The target is the protein required for attachment to host cells, from Myxococcota.

Target sequence: MESTWFVVADRSQALLFEVHGSRMKPTLTPIETLESPERPRYERRGGQSSASGRRDLVSETRGAAEEQDSKFVRQIVERLTQAQHQRQFGRLVIAAPADFVGRLREVARGSLQKSVVREIIGDYTNDSVQALQERARRHEWLH

Starting binder: MRFTPRELADARTALARLRRNERFYASAGEGPDSPNMRKKRAEQLRKLERRYGRERARAVSRRVERALQ

Predicted structure:
């Protein structure tokens, strides 16, 4: 039987599971967690001490946050691509917030993208493994 | 030693990530001192050390951990 991996992610972390048991009663075996990189320290007093200096800092912080999100998405894709190349899964199910899923699709290419059999919108990273298993069973996420 | 709100917030975030990792690996039967958890603690501490230096990062991490006990 071709292995299925289940990835549960948000902006700060990704939880990687191998799916076992029947698709009607799945169990999840923890593989690994991945965590978002830290934002770089840009603030050396920013440039100007103008009235808009704080707004400029917020703008740079927002750009840094988007860069960190992009780096994290690339980290996840790289890890999954490596696992696929090693034939550790044939099917991939992803549960993540909508914008994160969109970023993953933009970065994922070729055979990895084809392995994604389902995308589930939501942030479930704080659920217990038992809660994830029950949600997956009830809503048939891993069929 | 006094810590800025930013130092405390970063340390609390690191601890929250570690607690989530503890639950994650515990579902596979791993305790809080397993090799996986030691690796995760080192990663979080290293992030703080890059930002605040070794001495302050370790002190703020201990401060936040003690506040939960």
């Amino acid at each position: 039987m071709e292995s299925t991996w289940f990835v549960v992610a948000d902006r700060s972390q990704a939880l990687l599971f191998e799916v076992h048991g029947s698709r009607m009663k799945p169990t999840l075996t923890p593989i690994e967690t991945l965590e978002s990189p830290e934002r770089p320290r840009y603030e050396r007093r920013g440039g100007q001490s103008s009235a808009s200096g704080r707004r400029d800092l917020v703008s740079e912080t927002r750009g840094a946050a988007e860069e960190q999100d992009s780096k994290f998405v690339r980290q996840i894709v790289e890890r999954l691509t490596q696992a696929q190349h090693q034939r550790q899964f044939g099917r991939l199910v992803i549960a993540a917030p909508a914008d994160f899923v969109g970023r993953l699709r933009e970065v994922a290419r070729g055979s990895l993208q084809k392995s994604v059999v389902r995308e589930i919108i939501g942030d479930y990273t704080n659920d217990s493994v038992q809660a994830l298993q029950e949600r997956a069973r009830r809503h048939e996420w891993l069929h | 030693m006094r810590f800025t709100p930013r130092e405390l917030a970063d340390a609390r975030t690191a601890l929250a990530r570690l607690r989530r990792n503890e639950r994650f690996y515990a579902s596979a039967g791993e305790g809080p001192d397993s090799p996986n958890m030691r690796k995760k603690r080192a990663e979080q501490l290293r992030k703080l050390e890059r930002r605040y230096g070794r001495e302050r990062a370790r002190a703020v991490s201990r401060r936040v951990e003690r506040a939960l006990q």

Every structure and every effect on binding described here comes from computation, not experiment.

## Trial 1

Problem: Is a binder carrying Arg20Thr, Asn21Arg and Phe24Val predicted to bind less or more avidly than the starting design?

Solution: Less avidly, so the start remains the incumbent. In its first helix, Arg20 rests against target Gln13, Asn21 hydrogen-bonds to target Thr33 and Glu35, and Phe24 covers a strand surface including target Leu15, Phe17 and Pro30. The variant cannot be placed reliably. Valine may be too small for that hydrophobic patch, but the changes are not separated.

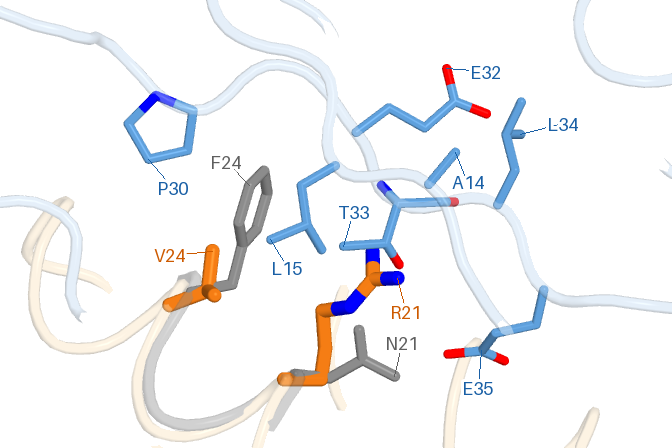
Phe24Val and Asn21Arg, overlaid on the earlier pose, with old side chains gray, new ones orange, and target residues including Leu15, Pro30 and Thr33 blue. Only one of the repeated predictions is pictured each time, with dashes for its possible hydrogen bonds; some don't hold up in repeat predictions, and the text doesn't count them.

## Trial 2

Problem: Is the Tyr25Glu, Lys47Ala variant worth synthesizing for tighter binding?

Solution: No, it is predicted to bind worse. Binder Tyr25 grazes target Ile31, Glu32 and Thr33, while binder Lys47 hydrogen-bonds to the target's Ser36 backbone. The variant's pose is uncertain. Glutamate might repel target Glu32, and alanine cannot replace lysine's bond.

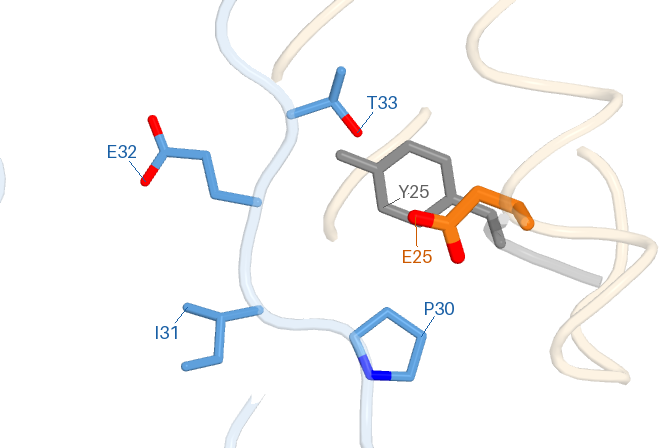
Tyr25Glu beside target Pro30, Ile31, Glu32 and Thr33.

## Trial 3

Problem: Are Asn21Lys, Phe24Trp and Lys47Asn together bad news for binding?

Solution: Yes, predicted binding falls, and no dependable pose emerges. Lysine may not reproduce binder Asn21's hydrogen bonds, tryptophan may crowd the hydrophobic patch, and asparagine may fall short of target Ser36. Any could be responsible.

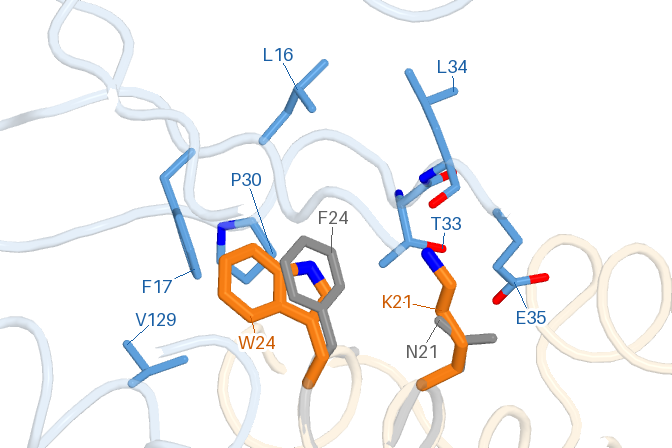
Phe24Trp and Asn21Lys, overlaid on the earlier pose, near target Phe17, Pro30, Thr33 and Glu35.

## Trial 4

Problem: Would the Thr13Tyr, Tyr25Phe variant be preferred over the incumbent for engaging the target?

Solution: Yes, it is predicted to bind better, and both changes carry forward. Binder position 13, previously without a stable partner, now brushes target Ser12. Position 25 sheds its hydroxyl and lightly meets target Pro30 and Ile31. Such faint contacts do not explain the gain.

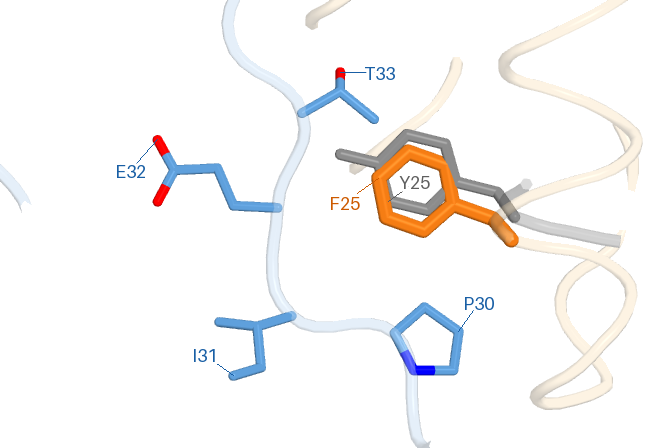
Tyr25Phe beside target Pro30, Ile31, Glu32 and Thr33.

## Trial 5

Problem: Is predicted binding lower or higher after Ala28Trp?

Solution: Much lower. Binder Ala28 fits against target Pro30, whereas the variant has no trustworthy placement. A space suited to a methyl group probably cannot hold an indole ring.

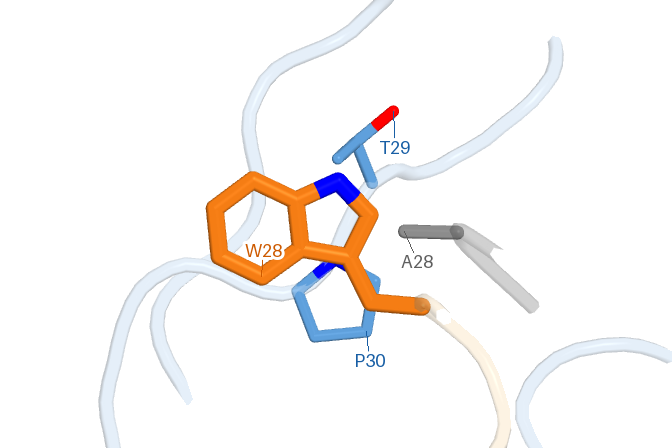
Ala28Trp beside target Thr29 and Pro30.

## Trial 6

Problem: Is the Arg6Glu variant expected to bind less or more avidly than the incumbent?

Solution: More avidly, and it becomes the incumbent. Binder Arg6 has no lasting contact, but Glu6 forms a salt bridge with Arg39 in a target loop, so the reversed charge appears to suit this region. Binder Tyr13 also settles against target Pro40, and binder Arg17 against target Glu35.

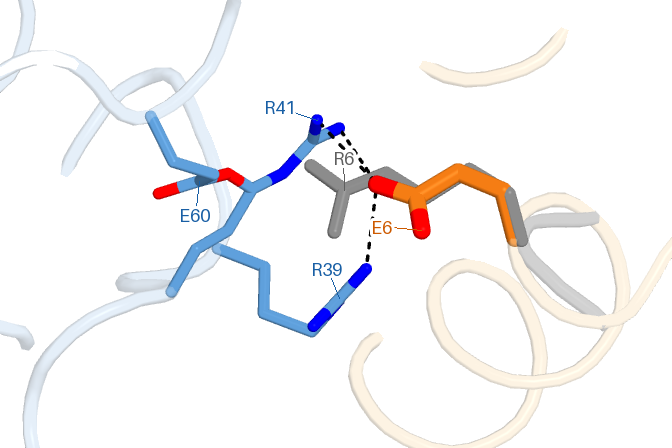
Arg6Glu, with the old binder overlaid on the new pose, near target Arg39, Arg41 and Glu60.

## Trial 7

Problem: If tighter binding is the goal, is the Ala28Gly, Lys40Arg variant worth making?

Solution: No, it is expected to bind worse. Without its methyl group, binder position 28 only skims target Pro30. In the binder's second helix, Arg40 keeps lysine's hydrogen bonds to target Thr33 but loses the salt bridge to target Glu35, which binder Lys47 picks up. Lost packing or glycine's poor helix propensity could matter, though neither change is isolated.

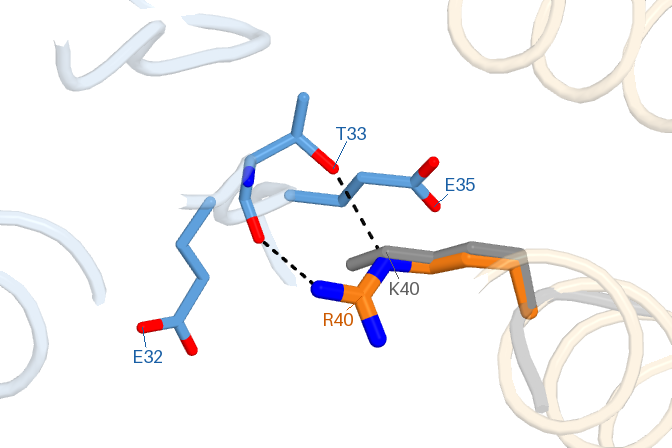
Lys40Arg beside target Glu32, Thr33 and Glu35.

## Trial 8

Problem: Is Gln44Phe bad news for binding?

Solution: No, the prediction is good news, and the change is kept. Binder Gln44 hardly reaches target Glu35, while Phe44 lies against it, plausibly covering its aliphatic carbons. Binder Glu43 also stops crowding that like charge. These gains seem to outweigh target Glu35 losing its packing with binder Arg17 and its salt bridge with binder Lys40.

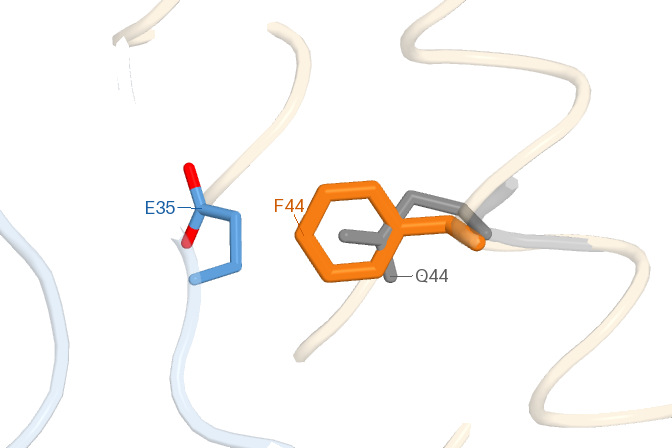
Gln44Phe beside target Glu35.

## Trial 9

Problem: Would a variant with Ser27Ala, Lys47Arg and Arg51Lys be preferred over the incumbent?

Solution: Yes, modelled binding improves, and all three carry forward. Binder Ala27 retains serine's contact with target Val129. Binder Arg47, with its branched guanidinium group, extends hydrogen bonding from the target's Ser36 backbone to that of Glu35 and Pro37. Binder Lys51 makes no persistent contact, ending a close approach to the like-charged target Arg41. Each could contribute.

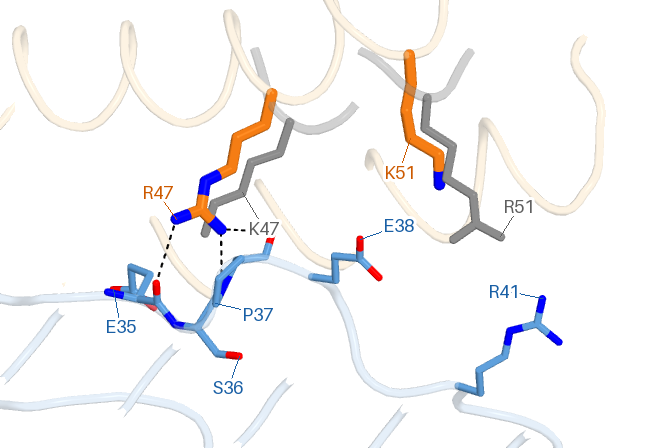
Lys47Arg and Arg51Lys near target Glu35, Ser36, Pro37 and Arg41.

## Trial 10

Problem: After Phe24His, is computed binding lower or higher?

Solution: Far lower. Binder Phe24 nestles among target Leu15, Phe17, Pro30, Glu32 and Thr33, while the histidine variant finds no convincing pose. A smaller, polar ring probably suits this patch poorly, consistent with the losing variants that contain valine or tryptophan here.

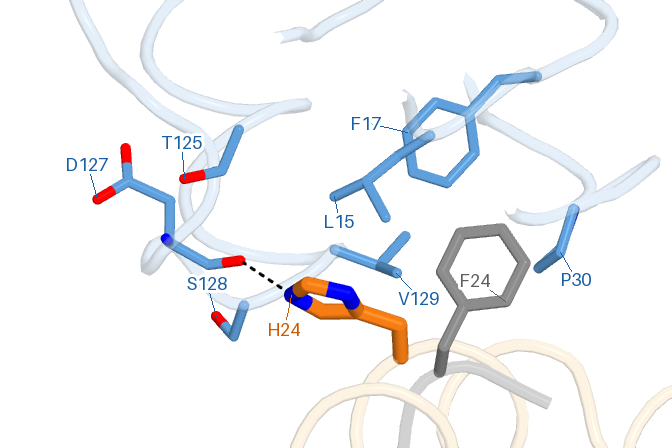
Phe24His near target Leu15, Phe17, Pro30 and Val129.

## Trial 11

Problem: Does the Asn36Gly variant bind less or more avidly than the incumbent in the model?

Solution: Far less avidly. Neither residue contacts the target consistently, and binder Phe25's lost contact with target Glu32 hardly explains so large a drop. Glycine may destabilize the binder's second helix.

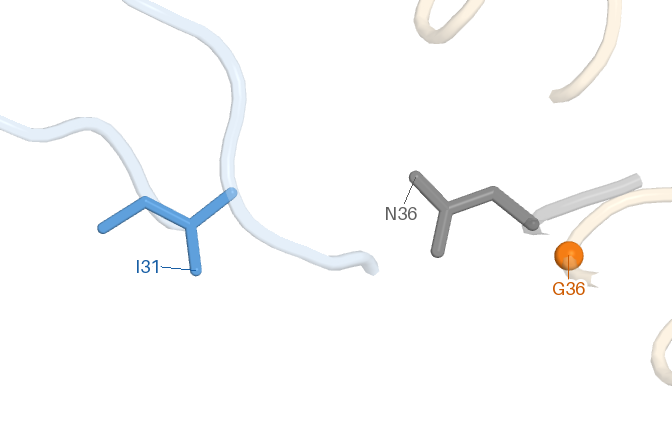
Asn36Gly with target Ile31.

## Trial 12

Problem: Is the Asp10Asn variant worth synthesizing for tighter binding?

Solution: No, it is predicted to bind much worse. Binder Asp10 forms a salt bridge with target Arg39, whereas asparagine, similar in shape but neutral, holds no partner. Binder Asn21, Phe44 and Arg47 each lose an interaction too, suggesting that this charge helps seat the whole interface.

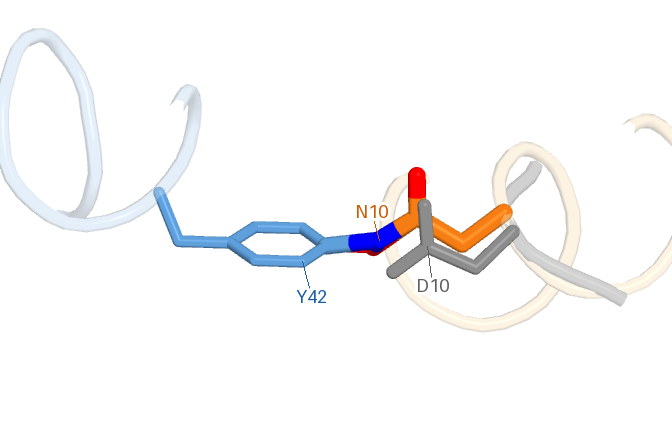
Asp10Asn, with the old binder overlaid on the new pose, and target Tyr42.

## Trial 13

Problem: Does Arg17Met spell bad news for binding?

Solution: Yes, computed binding weakens. Binder Arg17 lies against and hydrogen-bonds to target Gln13, and forms a salt bridge with target Glu35. Methionine only leans on target Ser12. Binder Arg20 and Lys40 pick up contacts with the abandoned partners, apparently without making up for arginine's polar interactions.

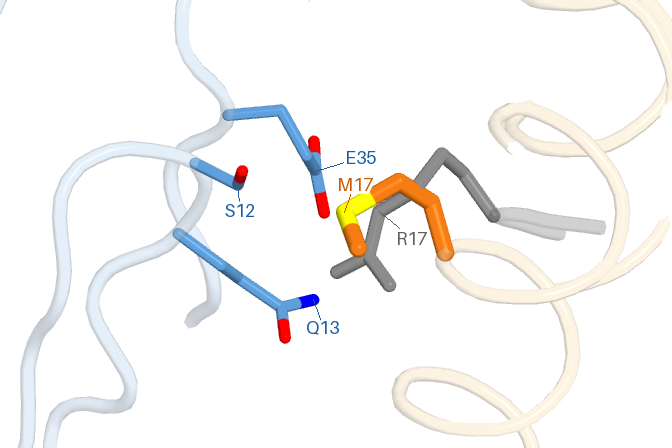
Arg17Met beside target Ser12, Gln13 and Glu35.

## Trial 14

Problem: Would the Phe25Ile variant be preferred for engaging the target?

Solution: No, the incumbent is predicted to bind far better. Binder Phe25 now lies against target Glu32, and the variant cannot be positioned with confidence. Both side chains are hydrophobic, so shape probably matters: beta-branched isoleucine lacks the ring's reach and flat face.

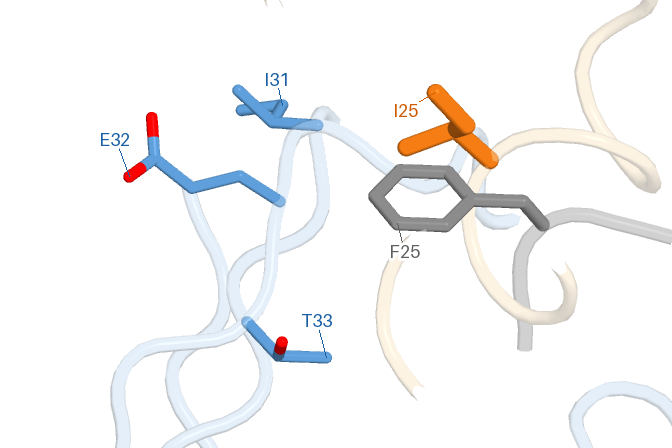
Phe25Ile beside target Ile31, Glu32 and Thr33.

## Trial 15

Problem: Is modelled binding lower or higher after Arg17Gln and Arg20Leu?

Solution: Much lower. Binder Gln17 gives up arginine's hydrogen bond and salt bridge, merely grazing target Thr33 to Glu35. Binder position 20 trades a faint touch on target Asn126 for packing against target Thr33 and Glu35, while binder Phe25 and Arg47 lose interactions. Losing Arg17 probably hurts, as with methionine, but leucine's share is unknown.

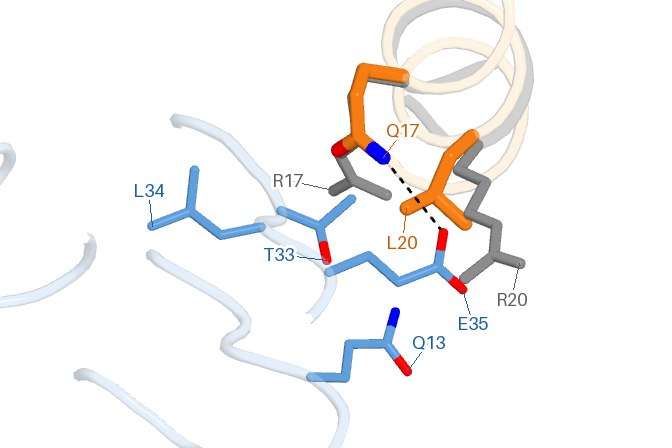
Arg20Leu and Arg17Gln, with the old binder overlaid on the new pose, near target Gln13, Thr33 and Glu35.

## Trial 16

Problem: Is the Phe44His variant predicted to bind less or more avidly than the incumbent?

Solution: Less avidly. Histidine replaces packing against target Glu35 with a hydrogen bond, and binder Lys40 regains its salt bridge there, but binder Glu43 again approaches that negative charge. The added polar contacts seem not to repay the lost packing and renewed repulsion.

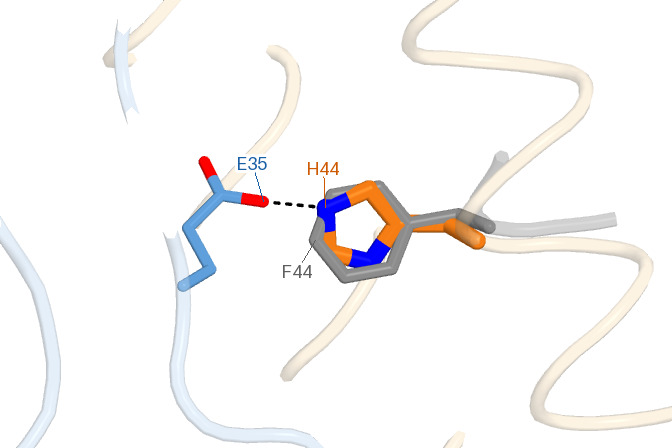
Phe44His beside target Glu35.

## Trial 17

Problem: Is a variant with Ala16Arg, Lys40Ser and Arg47Gln worth making for tighter binding?

Solution: No, it is expected to bind far worse, and its pose is unresolved. Binder Ala16 has no regular partner, but Lys40 and Arg47 hydrogen-bond to target Thr33 and the target's Glu35 to Pro37 backbone, respectively. Shorter, neutral replacements may not reach them, though the new arginine could also interfere.

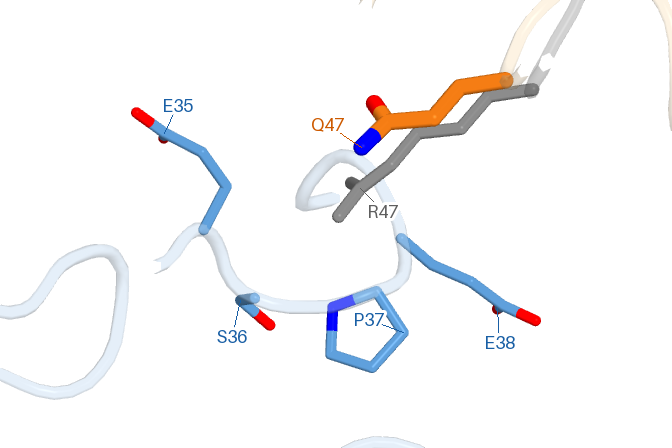
Arg47Gln, overlaid on the earlier pose, near target Glu35, Ser36 and Pro37.

## What the target favors

The best design is the incumbent from trial 9, predicted to bind far better than the start, with a confidently modelled interface. It carries Arg6Glu, Thr13Tyr, Tyr25Phe, Ser27Ala, Gln44Phe, Lys47Arg and Arg51Lys.

Final binder: MRFTPEELADARYALARLRRNERFFAAAGEGPDSPNMRKKRAEFLRRLERKYGRERARAVSRRVERALQ

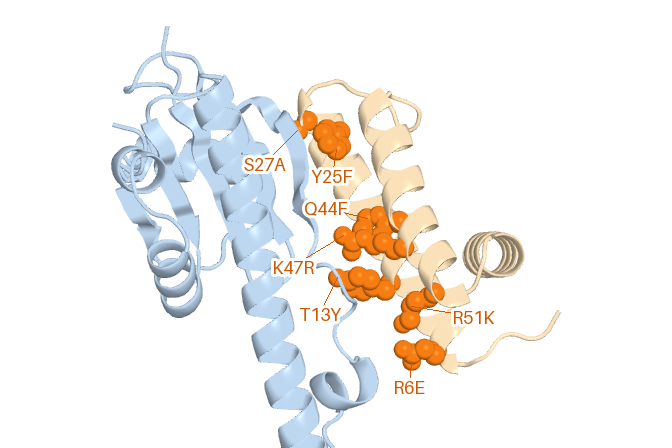
The final complex, with the target pale blue, the binder pale orange, and side chains that differ from the start as orange spheres.

Along the target's strands, the predictions favor phenylalanine at binder positions 24, 25 and 44, meeting the target's Leu15, Phe17 and Pro30 patch, Glu32 and Glu35, respectively. Alanine suits position 28 against target Pro30, and is accommodated at 27 against target Val129.

They also favor acidic side chains at binder positions 6 and 10 for target Arg39, with binder Tyr13 resting on the same loop. Binder Arg17, Asn21, Lys40 and Arg47 supply hydrogen bonds and positive charge to target Gln13, Thr33, Glu35 and the adjoining backbone.

The predictions argue against bulk at binder position 28, glycine at 36, neutral replacements at 10 or 17, histidine at 24 or 44, and losing the ring at 25.